Interviewer: A tyrosine on one helix marks the site on our target, an SCP2 domain-containing protein from Candidatus Marsarchaeota.

The target sequence is: MSAFTRIYVTIWLILFVSQTSKLLFPSKEWAQAFTQELEHDQDFKKVASGWAWRVVVRITELPDELAKSFGSKSIGLMLDLLNSKCVECKLVSEKEAAKIPYKLTASYNVWLKVLKQELEPYQALVTGKINLRGDLPRITRFSDAALMIVRAMAKVGCSN

The starting nanobody is: QVQLQESGGGLVQAGGSLRLSCAASGRTFGIIILGWFRQAPGTEREFVAAIFVGSGSTYYADSVKGRFTISIDKAKNTVYLQMNSLKPEDTAVYYCAALSVSDGSGSKTYWGQGTQVTVSS

Computed backbone of the complex, before any changes:
């Protein structure tokens, strides 16, 4: 393969990746980009090894336009995790989100600040702007994973 | 309820070192993150360092990387901040923070009352 062909393919990939980082949050397309980001995250792979559980990113206080589109002021992004892979990542209703045992909850505006890198993921978690919920025997392991999830979300960003 | 007691603040010359301690008491079994924040007059409270209780992973603000080290003694529920190569810009009240999770209510952050660190030129 020639050096010219490798350069051309590299430029094509950079342009493609740049376009995918400008997705509306939350959306199906955003969720797919997040899944790819998480699967290539080496820090998350280390933390998630041996994991098999469900996590929901809960988004409350949706603005009127999104609330009308989803039929609710709140929605969840469900992550079905197995050995560092998100085997299913999808939008779920508030009723479905309430049943998922591991939860990261914040308002739409707080999530946007994180996605736009205006609020650092560490600070969001430690100051309580993102609420962390899970069962106590496992919550210590989940807290490391929660940070990696929020950092991966911030890497995906948004166009909102 | 979680109570946090900071100690070890004081006056130090630029280039010097201090070690802060924060002892956690009360319902400590739910604490998942311990950390330090600081606040200078007229500014917002800013993140300094954190340690995750389970993994021992540590994270630092860029302004303190390479100079400050956070560590934990899990048996004593005590977190430490070793501050080396101190600069006048490090002058602030330093607050210990604990992120705790309980069943039913989710995560909650507890704060200490703060300890003054003053770095003279």
């Amino acid at each position: 393969m020639s050096a010219f062909t490798r350069i051309y393919v590299t430029i094509w990939l950079i342009l493609f990746v740049s376009q995918t980082s400008k997705l509306l949050f939350p959306s199906k397309e955003w969720a797919q980009a997040f899944t790819q980001e998480l699967e290539h995250d080496q820090d998350f792979k280390k933390v998630a090894s041996g994991w098999a559980w469900r996590v929901v990113v809960r988004i409350t206080e949706l603005p009127d336009e999104l609330a009308k589109s989803f039929g609710s002021k709140s929605i969840g992004l469900m992550l079905d995790l197995l050995n560092s892979k998100c085997v299913e990542c999808k939008l779920v209703s508030e009723k479905e989100a309430a049943k998922i045992p591991y939860k990261l909850t914040a308002s739409y505006n707080v999530w946007l600040k994180v996605l736009k890198q205006e609020l650092e993921p560490y600070q969001a978690l430690v100051t309580g702007k993102i609420n962390l919920r899970g069962d106590l025997p496992r919550i210590t392991r989940f807290s490391d994973a929660a940070l990696m999830i929020v950092r991966a979300m911030a890497k995906v960003g948004c166009s909102n | 309820q979680v109570q946090l007691q900071e100690s070890g603040g004081g006056l130090v010359q630029a280039g010097g070192s201090l070690r802060l301690s924060c002892a956690a008491s009360g319902r400590t079994f739910g604490i998942i993150i311990l950390g330090w924040f600081r606040q200078a007059p007229g500014t917002e409270r800013e993140f300094v360092a954190a340690i995750f209780v389970g993994s021992g992973s540590t994270y630092y603000a860029d302004s303190v990387k390479g100079r400050f080290t956070i560590s934990i003694d899990k048996a004593k529920n005590t977190v430490y901040l070793q501050m080396n190569s101190l600069k006048p810009e490090d002058t602030a009240v330093y607050y210990c923070a604990a992120l705790s999770v309980s069943d039913g209510s989710g995560s909650k952050t507890y704060w200490g009352q703060g300890t003054q660190v003053t770095v003279s030129s």

Numbering runs sequentially along each chain. What are we comparing?

Designer: Each variant against the template, the best design so far. Structures and binding outcomes alike are computed, with nothing measured.

Interviewer: Does the replacement F52Y leave predicted binding increased, decreased or unchanged?

Designer: Greatly decreased. In CDR2, F52 rests against the target's S143, D144 and L147, while the tyrosine variant has no reliable pose. The added hydroxyl may lack room or a hydrogen-bonding partner.

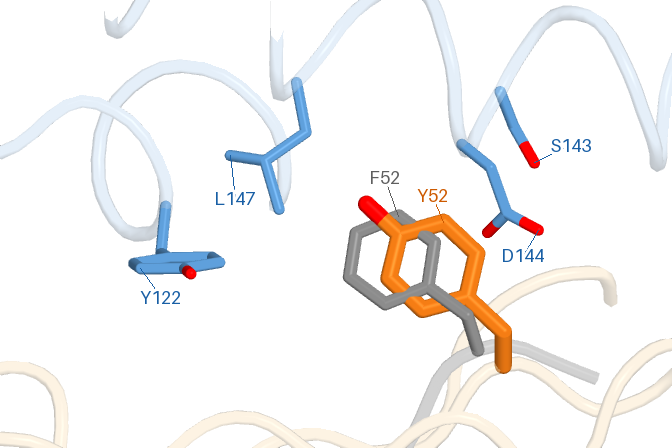
F52Y, with the old side chain gray, the new one orange, and target residues Y122, S143, D144 and L147 blue. Here and below, any dashes link polar atoms that lie close in one sampled model; the discussion ignores those that don't recur across predictions.

Interviewer: True or false: S107L makes a weaker predicted binder.

Designer: True, far weaker. This CDR3 serine hydrogen-bonds with the target's N131 and L132, partly backbone to backbone. Leucine yields no dependable pose, perhaps because its bulk disrupts that close strand pairing.

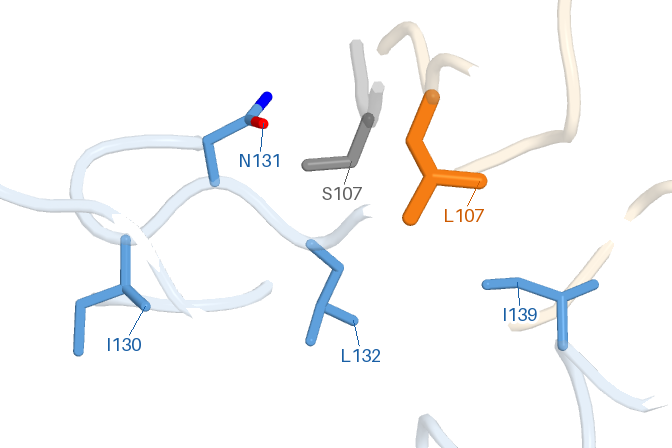
S107L beside target residues N131, L132 and I139.

Interviewer: Does G106P strengthen predicted binding?

Designer: Yes, and it enters the template. The CDR3 glycine only grazes the target's strand, whereas proline lies against its R133. Binder S57 also gains a hydrogen bond to target D144. Proline restricts the backbone, which may steady the loop.

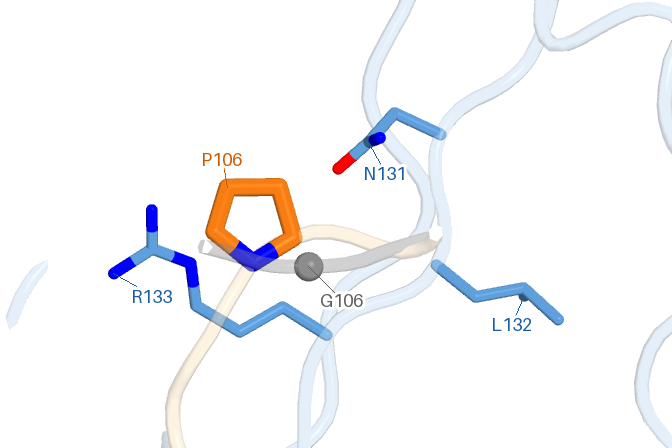
G106P beside target residues N131, L132 and R133.

Interviewer: How would you classify S55R together with S105R?

Designer: Predicted binding increases, and both are kept. In CDR2, position 55 trades a hydrogen bond to target D144 for packing against target V47, plausibly through arginine's longer reach. In CDR3, position 105 only brushes target L132 and R133, before and after. Neither replacement can take the credit alone.

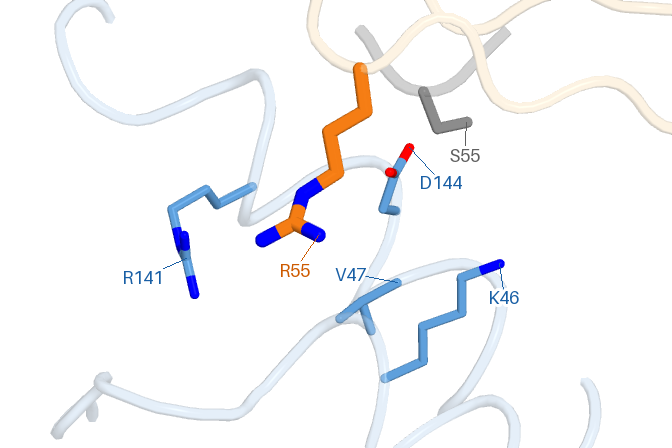
S55R with target residues K46, V47, R141 and D144.

Interviewer: True or false: T109L weakens modelled binding.

Designer: False, it strengthens it and is carried forward. The CDR3 threonine touches target V126 and hydrogen-bonds to its backbone. Leucine leans on target T127 instead, while binder F47 and A50 gain contact with V126. Better burial of that valine may outweigh the lost bond.

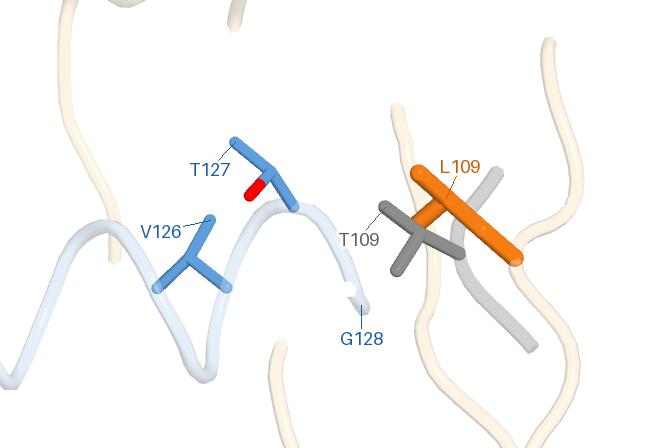
T109L near target residues V126, T127 and G128.

Interviewer: Is I32D expected to strengthen binding?

Designer: No, predicted binding gets weaker. In CDR1, I32 covers target I139, T140 and S143. Aspartate forms a salt bridge with target R141 and hydrogen-bonds to S143, but both it and binder V101 lose contact with I139. The polar gains apparently cannot repay the lost hydrophobic packing.

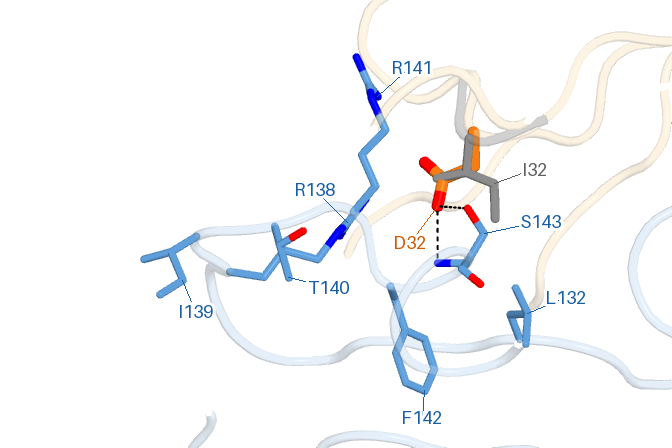
I32D among target residues I139, T140, R141 and S143.

Interviewer: With A50Y, does computed binding rise, fall or hold?

Designer: It falls sharply. The CDR2 alanine sits against target V126. Tyrosine also reaches target Y122, but binder I33, F37 and F47 lose their respective contacts with target L125, T127 and V126. The ring probably wedges its neighbours away from the helix.

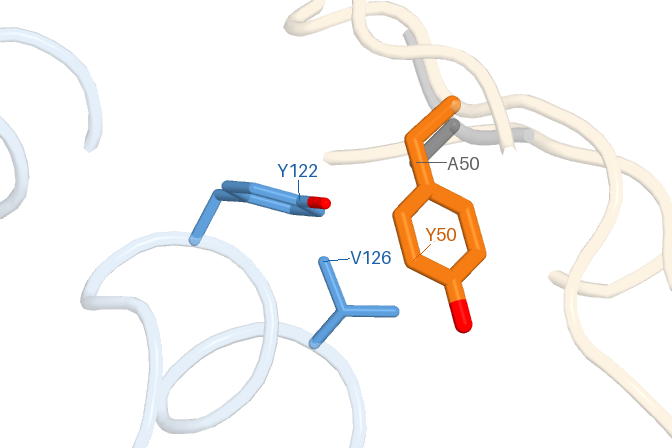
A50Y with target residues Y122 and V126.

Interviewer: True or false: I32F makes a weaker predicted binder.

Designer: False, the modelled binding is stronger, and this becomes the template. Phenylalanine keeps target I139, T140 and S143 and extends to L132, so it seems to fill the space between helix and strand better. Binder L99 gains target V126, although binder F37, S107 and L109 give up some packing.

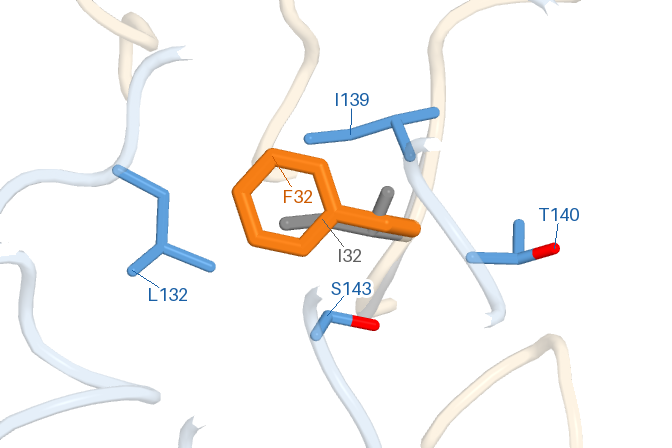
I32F among target residues L132, I139, T140 and S143.

Interviewer: Does R55I improve predicted binding?

Designer: No, it weakens it. In the current template, R55 forms a salt bridge with target D43 and lies along V47, D144 and M148. Isoleucine retains only the packing and backbone hydrogen bond with D144, suggesting that length and positive charge both matter here.

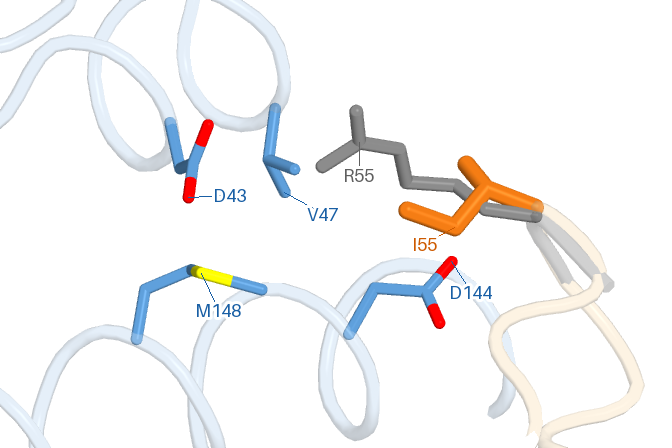
R55I with target residues D43, V47, D144 and M148.

Interviewer: How do you classify G54I combined with D103F?

Designer: Predicted binding is greatly decreased. G54 in CDR2 hardly meets target T140 and D144, while D103 in CDR3 touches target L136 and hydrogen-bonds to its backbone. The variant cannot be placed with confidence. Either larger side chain could be responsible.

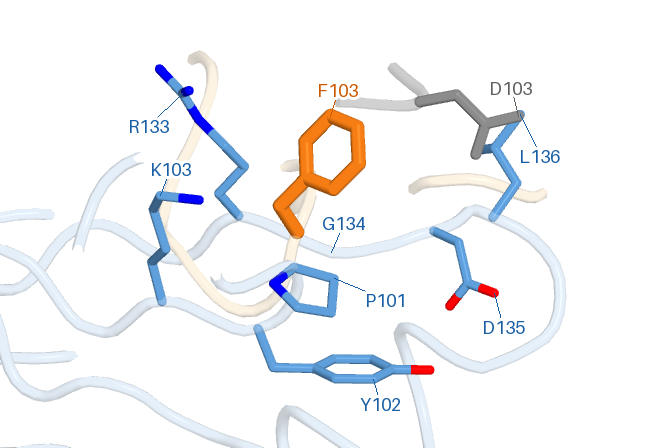
D103F, laid onto the template's pose, near target residues R133, G134, D135 and L136.

Interviewer: True or false: G30N with A50G weakens computed binding.

Designer: True, severely. G30 in CDR1 only skims target L136 and I139, and glycine at binder position 50 removes the methyl group that meets target V126. No trustworthy pose emerges, so the cause stays uncertain.

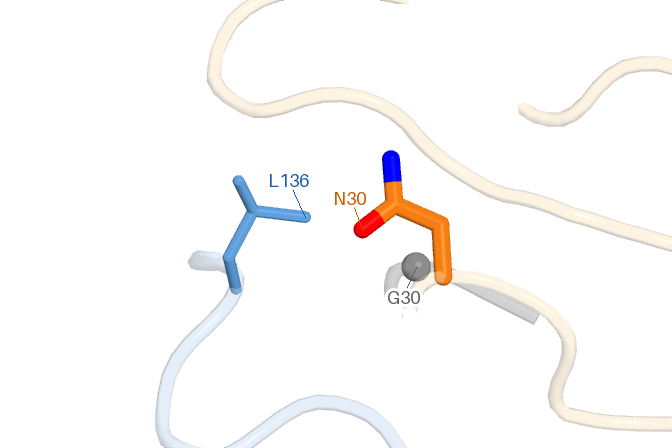
G30N near target residue L136.

Interviewer: Does Y59G strengthen modelled binding?

Designer: No, it gets weaker. The CDR2 tyrosine lies against target Y122 and L147. Glycine offers only a backbone hydrogen bond to Y122, and new contacts from binder F47 and A50 seem not to compensate. Binder I33 also loses target L125, and binder D103 its bond to target L136.

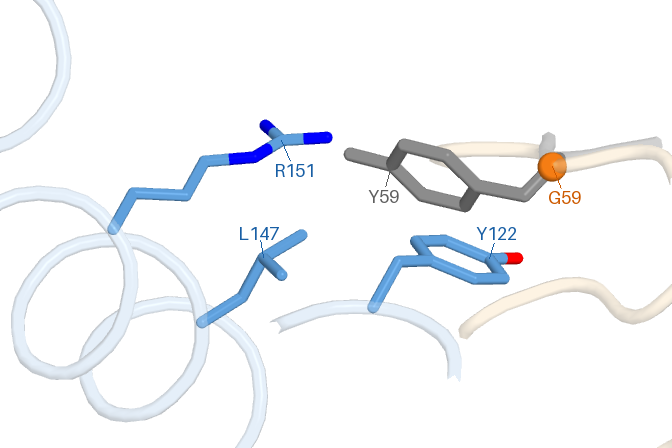
Y59G with target residues Y122, L147 and R151.

Interviewer: For A50W plus P106D, is predicted binding increased, decreased or unchanged?

Designer: Much decreased. Tryptophan still touches target V126, and aspartate makes a salt bridge with target R133. However, binder I33 and F52 lose target L125, and binder R55 loses its bridge to target D43. Crowding at position 50 would echo A50Y, but removing the proline may also contribute.

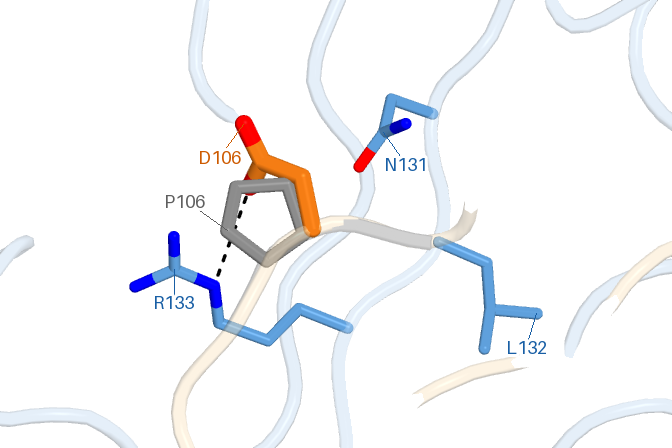
P106D beside target residues N131, L132 and R133.

Interviewer: True or false: Y59W lowers expected affinity.

Designer: True. Tryptophan keeps target Y122 but exchanges L147 for E120, and binder F47 loses Y122 as binder F52 gains it. Like glycine, it gives up target L147, which suggests that contact is valuable.

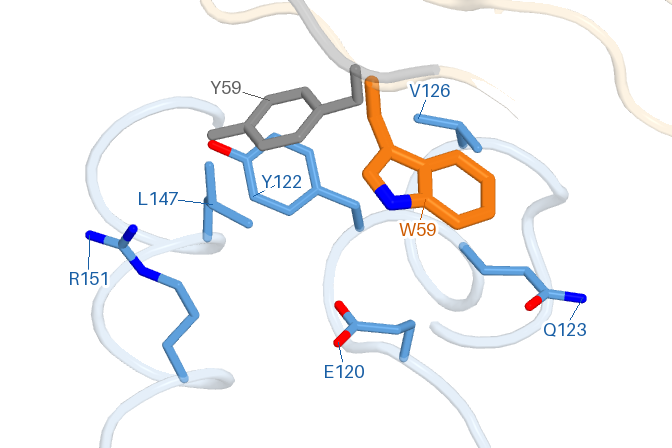
Y59W among target residues E120, Y122 and L147.

Interviewer: Does D103P strengthen predicted binding?

Designer: No, it stays about the same, and the template keeps aspartate. Proline still touches target L136 without the hydrogen bond, while binder S107 regains packing against target L132. That bond appears dispensable, or its loss is offset.

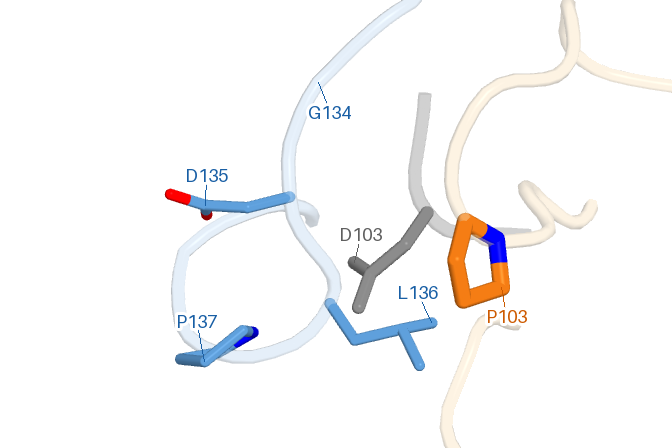
D103P beside target residues G134, D135, L136 and P137.

Interviewer: How would you classify the effect of S107D?

Designer: As a large decrease in predicted binding. Aspartate preserves most of serine's hydrogen bonding to target N131 and L132, though the backbone bond to N131 goes, and binder R55 loses target M148. These changes hardly explain so large a drop. Since leucine also fares badly, the position may simply need something small.

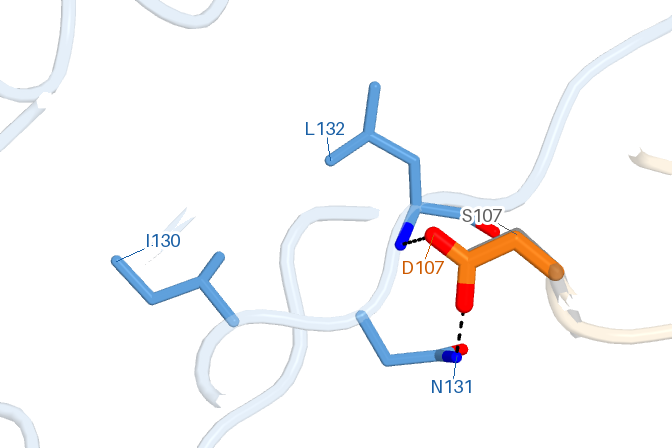
S107D beside target residues I130, N131 and L132.

Interviewer: Which design comes out best overall?

Designer: The one carrying I32F, S55R, S105R, G106P and T109L. It is predicted to bind far better than the start, with a confidently modelled interface.

Its sequence is: QVQLQESGGGLVQAGGSLRLSCAASGRTFGIFILGWFRQAPGTEREFVAAIFVGRGSTYYADSVKGRFTISIDKAKNTVYLQMNSLKPEDTAVYYCAALSVSDGRPSKLYWGQGTQVTVSS

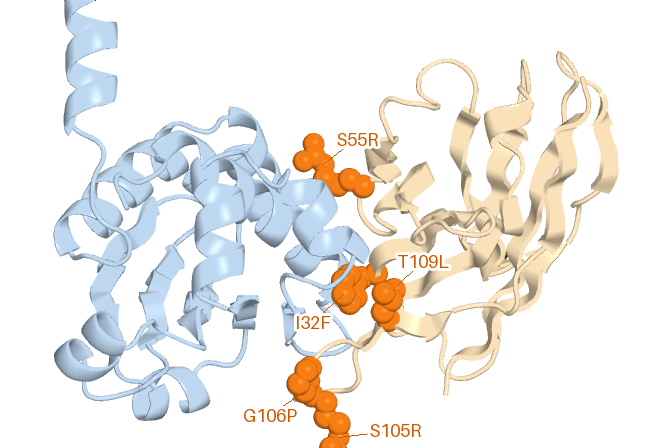
The final complex, with the target pale blue, the binder pale orange and side chains that differ from the start as orange spheres.

Interviewer: What does this target want from a binder?

Designer: The predictions favor closely fitted hydrophobic cover over the target's helices. That means binder F32 against target L132 and I139, binder F52 against target L125, V126 and L147, and binder Y59 across target Y122 and L147. The binder's I33, F47, L99 and small A50 gather around target V126. Leucine is preferred to threonine at binder position 109, though its own contact does not persist.

At the edges, they favor a long, positive side chain at binder position 55, facing target D43, and proline at 106 with serine at 107 along the target's strand. Binder position 103 accepts proline, and R105 has no demonstrated role.

They disfavor a large ring at binder position 50, an added hydroxyl at 52, aspartate at 32, isoleucine at 55, glycine or tryptophan at 59, and leucine or aspartate at 107. A new salt bridge is not enough to improve predicted binding when hydrophobic packing is lost along with it.